The target is a type II toxin-antitoxin system RelE/ParE family toxin from Aequorivita: MDFNLEFSREADIEFNTIDCFFCAIGVGARFHKDFHLQMMRIQSNPFQFQVRYGDIRIVHLKDFKYSIHYNVVNETITVLRILNQHQSY

The starting binder is an antibody Fv: VH: EVQLVESGGGLVQPGRSLRLSCAASGFMFSFFAMHWVRQAPGKGLEWVSGINAFGDDTDYADSVKGRFTISRDNAKNSLYLQMNSLRAEDTALYYCAKDKKVSPNIPYKFDYWGQGTLVTVSS VL: DIQMTQSPSSLSASVGDRVTITCRASQSISKNLNWFQHKPGKAPKLLIYGASSLQSGVPSRFSGSGSGTDFTLTISSLQPEDFATYYCQQDYENSPPTFGQGTKLEIK

Predicted starting complex, target first:
Amino acid sequence: MDFNLEFSREADIEFNTIDCFFCAIGVGARFHKDFHLQMMRIQSNPFQFQVRYGDIRIVHLKDFKYSIHYNVVNETITVLRILNQHQSY
Amino acid sequence: EVQLVESGGGLVQPGRSLRLSCAASGFMFSFFAMHWVRQAPGKGLEWVSGINAFGDDTDYADSVKGRFTISRDNAKNSLYLQMNSLRAEDTALYYCAKDKKVSPNIPYKFDYWGQGTLVTVSS
Amino acid sequence: DIQMTQSPSSLSASVGDRVTITCRASQSISKNLNWFQHKPGKAPKLLIYGASSLQSGVPSRFSGSGSGTDFTLTISSLQPEDFATYYCQQDYENSPPTFGQGTKLEIK
């Protein structure tokens, strides 16, 4: 079963802001590939990461200090936030 | 909502070139492979070309290999098809299509399509 | 390349009918088969992926089955908006994607 994948407006803005920053300092391609890898893991089995708060699950990027916050409702994965690992949530 | 809007079609003579564009919105374009699929008059659907999310892997149907070049600009949410050495059999409605799954490869699952842009190759 | 053959090429049916369309691959493609609906002047629409999975927003009267070489699309109770051309498409690894020739479903 494949899950539908959506981004919240906040996550869309956050991704584009972070990507723009990393592109400007020459590591945009690496950031994009790291993010993409974590999205593949989520898509493959969205339940493999335990719920951390509310109904939200968290996946950390491998080489960058950012985390993907998402939930699963029915057959839809929603990326809710993309936050620096030191941010409160 | 996912939207894909093709442009750049028209009437051209055999042997000439044409460049198609597809403007994408409503989804994170840079995460998905993208495709061109065509339909000749009175015929079925034919996959033409695909490109992975990163733009560093491409694939082509044998009938267009060496003549067509797919590319993408993730900063502009745009997909392109450069069509060189056009032939009468390239006459078709050309669709831009989104791949369904996030993948580093090209999965070939076309979940959203545009309305197409018409290319007519005629003397 | 993997050839996809649909049957029938066309059929006429009435609203409320159960309709079955088949698709055969020239070699085993496991469950790597997708179904599309295409109406004139509209974009093609994904109905079924992975042989049997229903795409989001597609009515439950559509279903898919099969594995290997033989696949079926079923519409359990035909509606007026279902008159269209239907295509199967394989996405088997290491093969370029190919479509069946289409099945035109018309009002009887």

The target site combines a helical surface, including Phe15, His32, Phe35, His36, Met39 and Gln43, with strand residues Asn4 and Phe7 and loop residue Asp2. The antibody engages it mainly through its heavy-chain CDR loops. Numbering runs sequentially along each chain, without an antibody scheme. All structures and binding effects here are model predictions, not experimental findings. Each candidate is compared with the baseline, the best design so far.

What happens with threonine in place of both heavy-chain Ala53 and Phe54? In CDR-H2, Ala53 only grazes target His32 and His36, while Phe54 rests against both and Lys33. The candidate is predicted to bind far worse, and no reliable pose emerges. Threonine probably cannot cover the surface that the ring does, though either substitution could contribute.

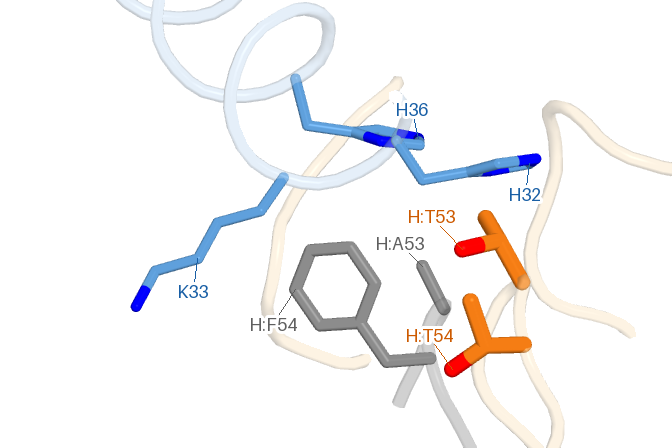
Threonines replace heavy-chain Ala53 and Phe54 near target His32, Lys33 and His36, with old side chains gray, new ones orange and target residues blue. In every panel, a dashed line is a polar contact in that particular model; the discussion ignores those that don't recur across predictions.

How does tyrosine in place of heavy-chain Met28 fare with glutamate in place of light-chain Ser56? Met28, in CDR-H1, lies against target Phe7, Asp12 and Phe15, and Ser56, in CDR-L2, hydrogen-bonds to target Asn4. Predicted affinity is much lower, and the antibody's placement becomes uncertain. A rigid ring or an added negative charge may fit poorly, but the pair cannot be separated here.

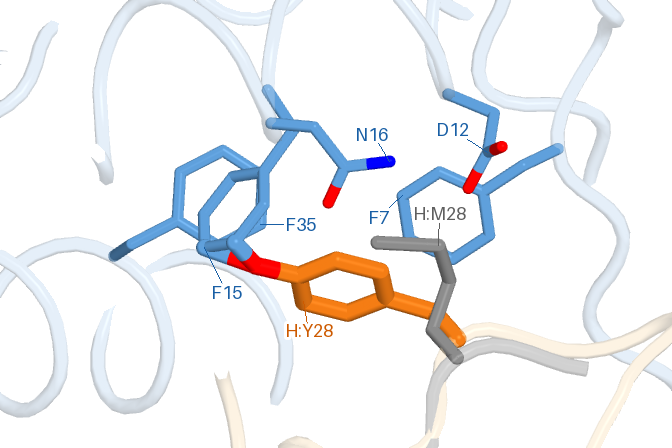
Tyrosine replaces heavy-chain Met28 near target Phe7, Asp12 and Phe15.

What about serine in place of heavy-chain Phe31 and asparagine in place of heavy-chain Phe54? Phe31 nestles among target Phe7, Phe15, His32, Phe35 and His36, its backbone hydrogen-bonded to His36, while Phe54 covers target His32, Lys33 and His36. This candidate scores below the baseline and has no dependable pose. Small polar groups likely give up the nonpolar burial that the rings provide.

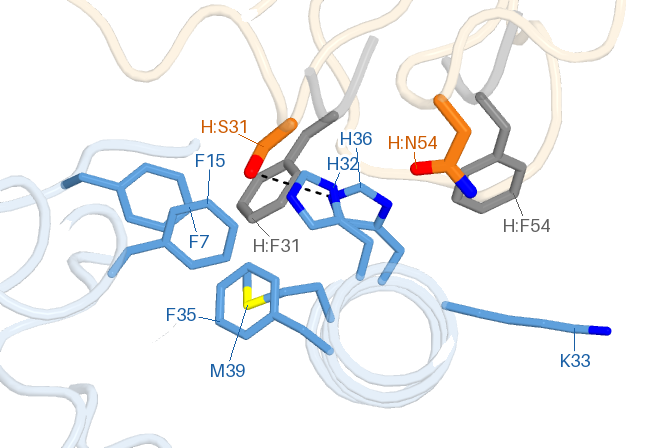
Serine and asparagine replace heavy-chain Phe31 and Phe54 near target Phe7, His32, Phe35 and His36.

What follows from aspartate in place of heavy-chain Ser103 and leucine in place of light-chain Tyr92? Ser103, in CDR-H3, makes a backbone hydrogen bond to target His36, and Tyr92, in CDR-L3, has no lasting target contact. The pair is predicted to strengthen binding and enters the baseline. Asp103 only brushes target His36 and Met40, and Leu92 makes no steady contact. Nearby, heavy-chain Lys100 gains hydrogen bonds to target Asn4 and Gln43, and heavy-chain Val102 reaches Met39, while heavy-chain Lys101 leaves Gln43. The benefit may come indirectly from CDR-H3 resettling, and neither substitution can be credited alone.

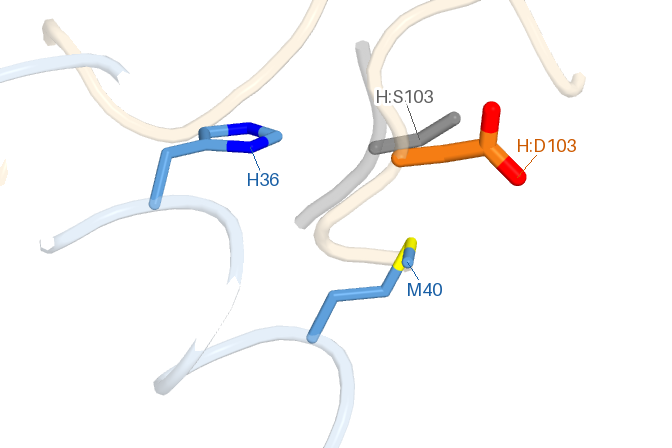
Aspartate replaces heavy-chain Ser103 near target His36 and Met40.

How does the site respond to tyrosine in place of heavy-chain Ser30 and asparagine in place of heavy-chain Phe31? Ser30 makes a backbone hydrogen bond to target His32, and Phe31 sits among target Phe7, Phe15, Phe35 and His36. The combination is computed to be strongly unfavorable. Both backbone hydrogen bonds survive, and Tyr30 meets target Phe15, His32 and Phe35. Asn31 touches Phe35 and Met39 but loses Phe7 and Phe15. A polar amide in this hydrophobic patch is a plausible cost, although the tyrosine may share responsibility.

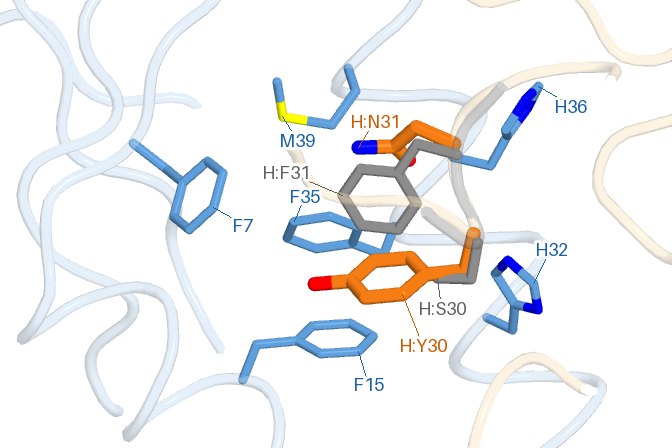
Tyrosine and asparagine replace heavy-chain Ser30 and Phe31 near target Phe7, Phe15, His32 and Phe35.

What does valine in place of heavy-chain Lys101 do? In this baseline the lysine lies against target Asp2 without forming a salt bridge. Predicted affinity is about unchanged, so lysine stays. Valine makes only glancing contact with target Asp2 and Gln43, suggesting that the lysine contributes little here.

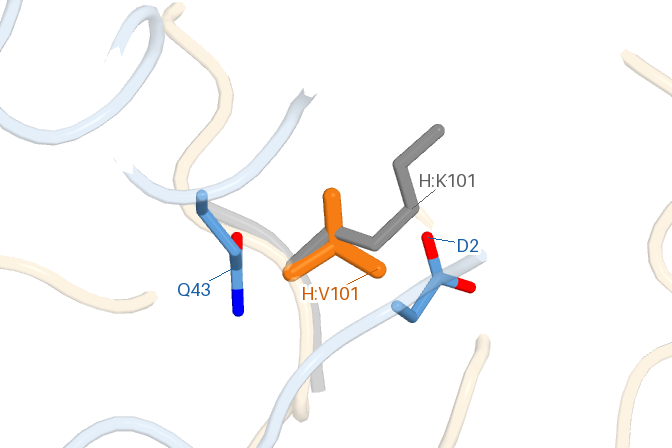
Valine replaces heavy-chain Lys101 near target Asp2 and Gln43.

And arginine in place of the same heavy-chain Lys101, with its contact to target Asp2? This candidate is predicted to bind better and becomes the baseline. Arg101 keeps the contact and adds a salt bridge to Asp2. Its longer reach and broad guanidinium group probably engage the carboxylate more steadily than lysine does.

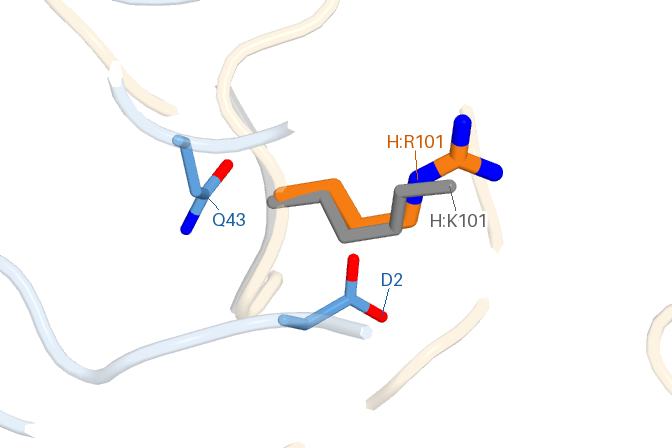
Arginine replaces heavy-chain Lys101 near target Asp2 and Gln43.

What comes of tryptophan in place of heavy-chain Phe54 and aspartate in place of heavy-chain Val102? Phe54 covers target His32, Lys33 and His36. Val102 sits against target His36, Met39, Met40 and Gln43, with a backbone hydrogen bond to Gln43. The candidate scores far below the baseline, and its binding position is unresolved. Burying a charge beside methionines is likely costly, which leaves the tryptophan's own effect unknown.

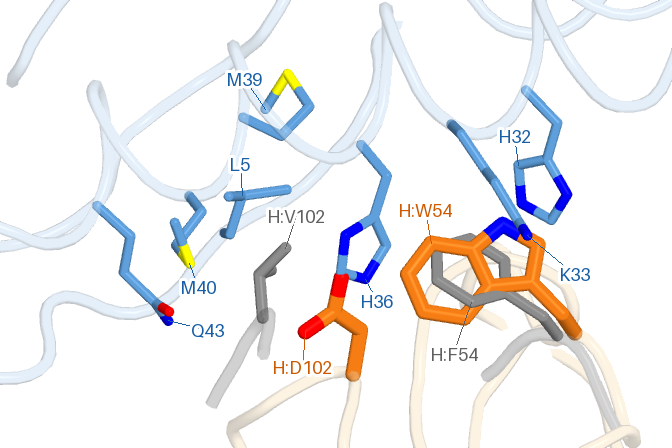
Tryptophan and aspartate replace heavy-chain Phe54 and Val102, laid onto the baseline pose near target His32, His36, Met39 and Met40.

How does leucine in place of heavy-chain Phe31 compare? The ring contacts target Phe7, Phe15, His32, Phe35 and His36. Predicted affinity is higher, and leucine is carried forward. It gives up Phe15 and His32, keeps the rest along with the backbone hydrogen bond, and adds target Met39. Heavy-chain Met28 now reaches target Phe35, and heavy-chain Asp103 and Pro104 engage His36. Unlike serine or asparagine, leucine keeps this position hydrophobic, and its smaller size may let its neighbors settle closer.

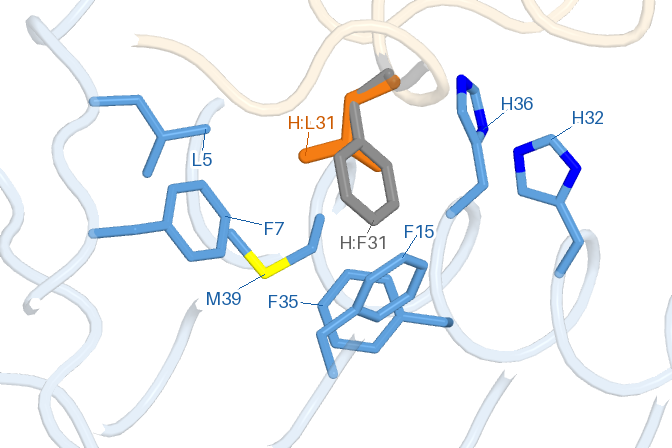
Leucine replaces heavy-chain Phe31 among target Phe7, Phe35, His36 and Met39.

What does aspartate in place of heavy-chain Val102 do by itself? The valine still rests against target His36, Met39, Met40 and Gln43. The substitution is predicted to weaken binding greatly, again leaving no trustworthy pose. It needs no accompanying tryptophan to have this effect, probably because the carboxylate must shed water against a largely nonpolar surface.

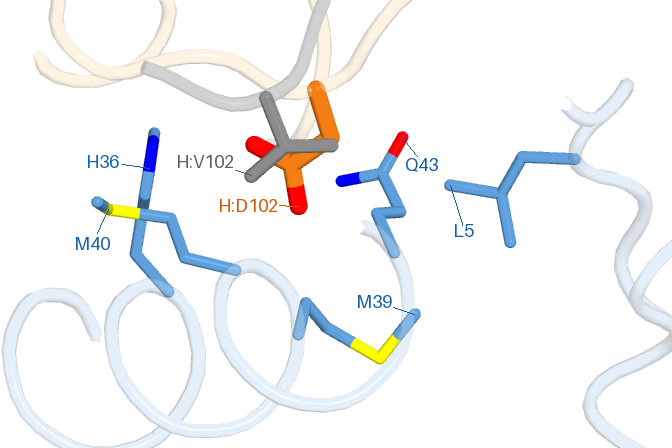
Aspartate replaces heavy-chain Val102 near target His36, Met39, Met40 and Gln43.

What about lysine in place of heavy-chain Ser30, with serine restored in place of heavy-chain Asp103? The old residues make backbone hydrogen bonds to target His32 and His36, respectively. The pair is computed to be favorable and joins the baseline. Both bonds persist, though heavy-chain Pro104 loses touch with His36. Lys30 also lies along target Phe15 and His32 and forms a salt bridge with Asp19. A long nonpolar stem with a charged tip seems well suited here, but the serine may also contribute.

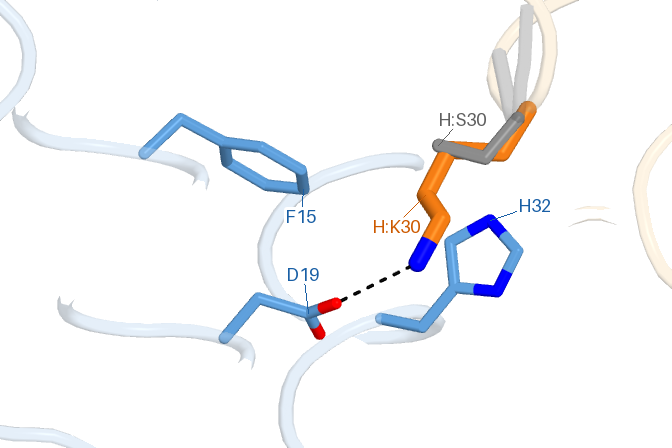
Lysine replaces heavy-chain Ser30 near target Phe15, Asp19 and His32.

Where do serine in place of heavy-chain Lys30 and phenylalanine in place of heavy-chain Arg101 lead? Lys30 contacts target Phe15 and His32 and pairs with Asp19, while Arg101 pairs with target Asp2. The candidate is predicted to bind worse. Ser30 retains only the backbone bond to His32, and Phe101 just skims target Gln43. Heavy-chain Lys100 also loses its hold on target Asp2 and Asn4. Losing these polar links likely explains the decline, though each substitution's share is unclear.

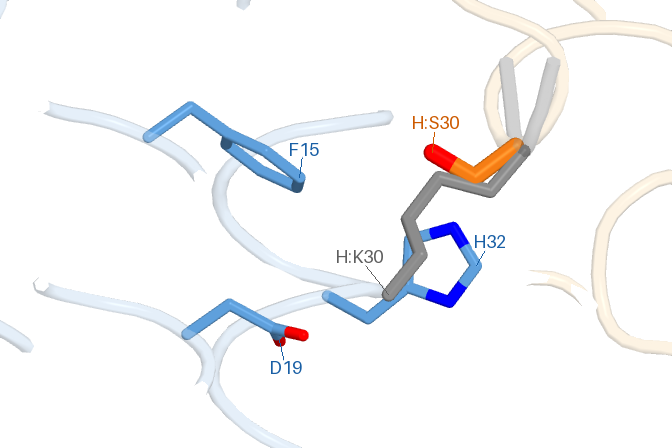
Serine replaces heavy-chain Lys30 near target Phe15, Asp19 and His32.

What happens with arginine in place of both heavy-chain Ser103 and light-chain Ser56? Ser103 bonds through its backbone to target His36, and Ser56 now scarcely reaches target Asn4. The candidate scores about level with the baseline and is not kept. Arg103 preserves the backbone bond. Arg56 contacts target Asn4, forms a salt bridge with Glu6 and hydrogen-bonds to Thr76, but heavy-chain Arg101 loses its bridge to Asp2. The gains and the loss may cancel.

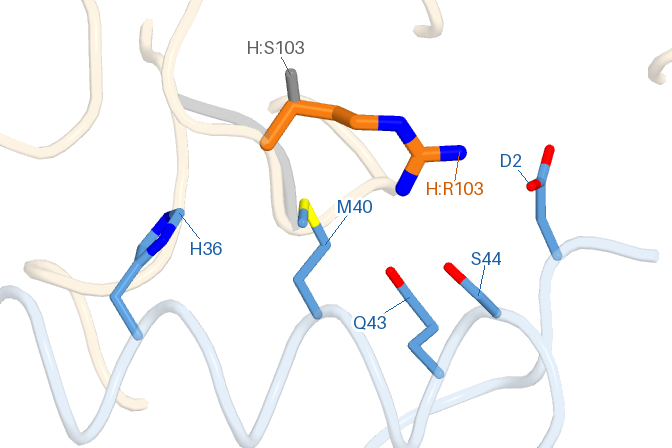
Arginine replaces heavy-chain Ser103 near target His36, Met40 and Gln43.

How does threonine in place of heavy-chain Lys30 fare? The lysine spans target Phe15, His32 and Asp19. Predicted affinity is far lower. Thr30 touches only His32, without the salt bridge or the backbone hydrogen bond, and heavy-chain Phe54 loses contact with His32. This supports the value of lysine. Since serine is also short yet keeps the backbone bond, threonine's branch next to the backbone may additionally disturb the fit.

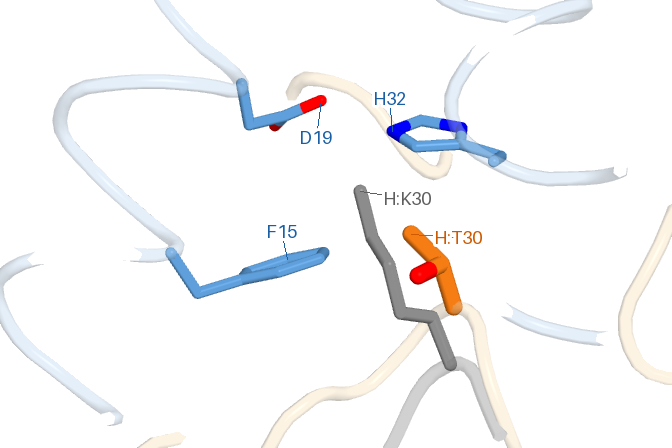
Threonine replaces heavy-chain Lys30 near target Phe15, Asp19 and His32.

What results from leucine in place of heavy-chain Phe54 and glycine in place of heavy-chain Arg101? Phe54 covers target His32, Lys33 and His36, and Arg101 bridges to target Asp2. Together they are predicted to weaken binding sharply. Leu54 trades target His36 for Ala29, and Gly101 loses the salt bridge, only grazing Gln43. CDR-H1 gains some contacts but loses others, including those of Leu31 with target His36 and Met28 with Phe35, and the backbone bond from Lys30 to His32. The antibody seems to slip along the helix, and either substitution could be responsible.

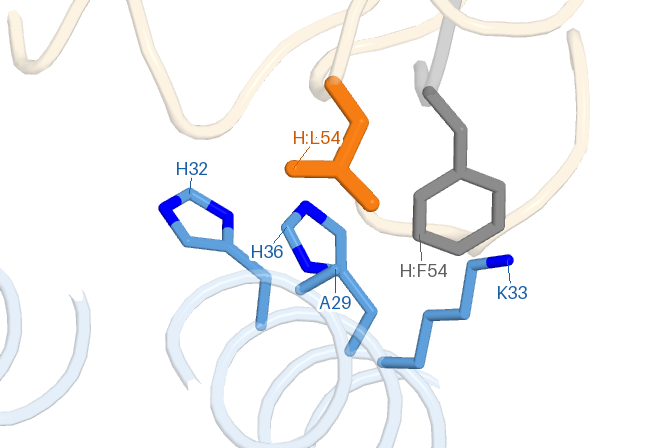
Leucine replaces heavy-chain Phe54 near target Ala29, His32, Lys33 and His36.

What does tyrosine in place of heavy-chain Met28 do alone? The methionine now lies among target Phe7, Phe15 and Phe35. This candidate scores below the baseline. Tyr28 keeps Phe7 and Phe15 and hydrogen-bonds to target Asp12 and the backbone of Ala11 and Asp12, but loses Phe35. Flexible methionine probably fits the aromatic cluster better, and the new hydrogen bonds may merely replace ones to water.

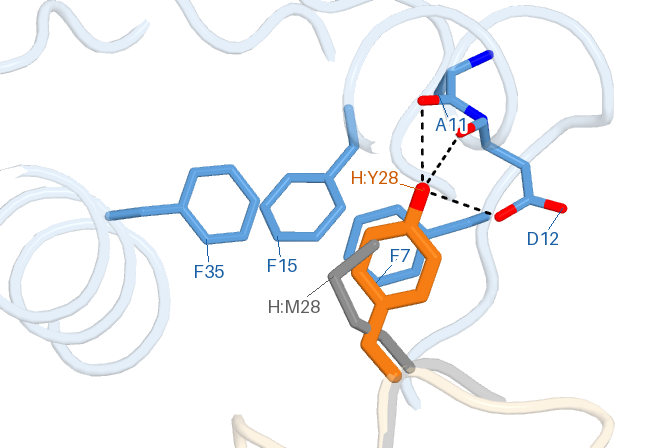
Tyrosine replaces heavy-chain Met28 near target Phe7, Ala11, Asp12, Phe15 and Phe35.

The best design differs from the start by heavy-chain Lys30, Leu31 and Arg101 and light-chain Leu92. It has a confidently modelled interface and is predicted to bind far better than the start: VH: EVQLVESGGGLVQPGRSLRLSCAASGFMFKLFAMHWVRQAPGKGLEWVSGINAFGDDTDYADSVKGRFTISRDNAKNSLYLQMNSLRAEDTALYYCAKDKRVSPNIPYKFDYWGQGTLVTVSS VL: DIQMTQSPSSLSASVGDRVTITCRASQSISKNLNWFQHKPGKAPKLLIYGASSLQSGVPSRFSGSGSGTDFTLTISSLQPEDFATYYCQQDLENSPPTFGQGTKLEIK

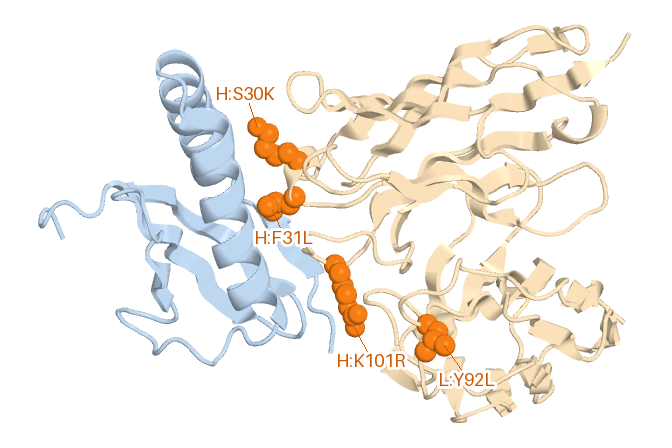
The final complex shows the target in pale blue, the binder in pale orange and side chains differing from the start as orange spheres.

Against this target, the predictions favor a hydrophobic center flanked by positive charges. Heavy-chain Met28 and Leu31 suit the patch around target Phe7 and Phe35, and heavy-chain Val102 suits the surface at Met39 and Met40. Phenylalanine remains the best-supported choice at heavy-chain 54, over target His32, Lys33 and His36, although its alternatives appear only in pairs. At the edges, heavy-chain Lys30 reaches target Asp19, Arg101 reaches Asp2, and Lys100 links to Asp2 and Asn4. Backbone hydrogen bonds to target His32, His36 and Gln43 are worth preserving. Heavy-chain 103 accepts varied side chains, and light-chain Leu92 has no demonstrated role of its own.

The predictions disfavor aspartate at heavy-chain 102, threonine at 30 and tyrosine at 28, and, less directly, small polar residues at 31 and 54. Added polar contacts appear to help only when the existing packing and salt bridges survive.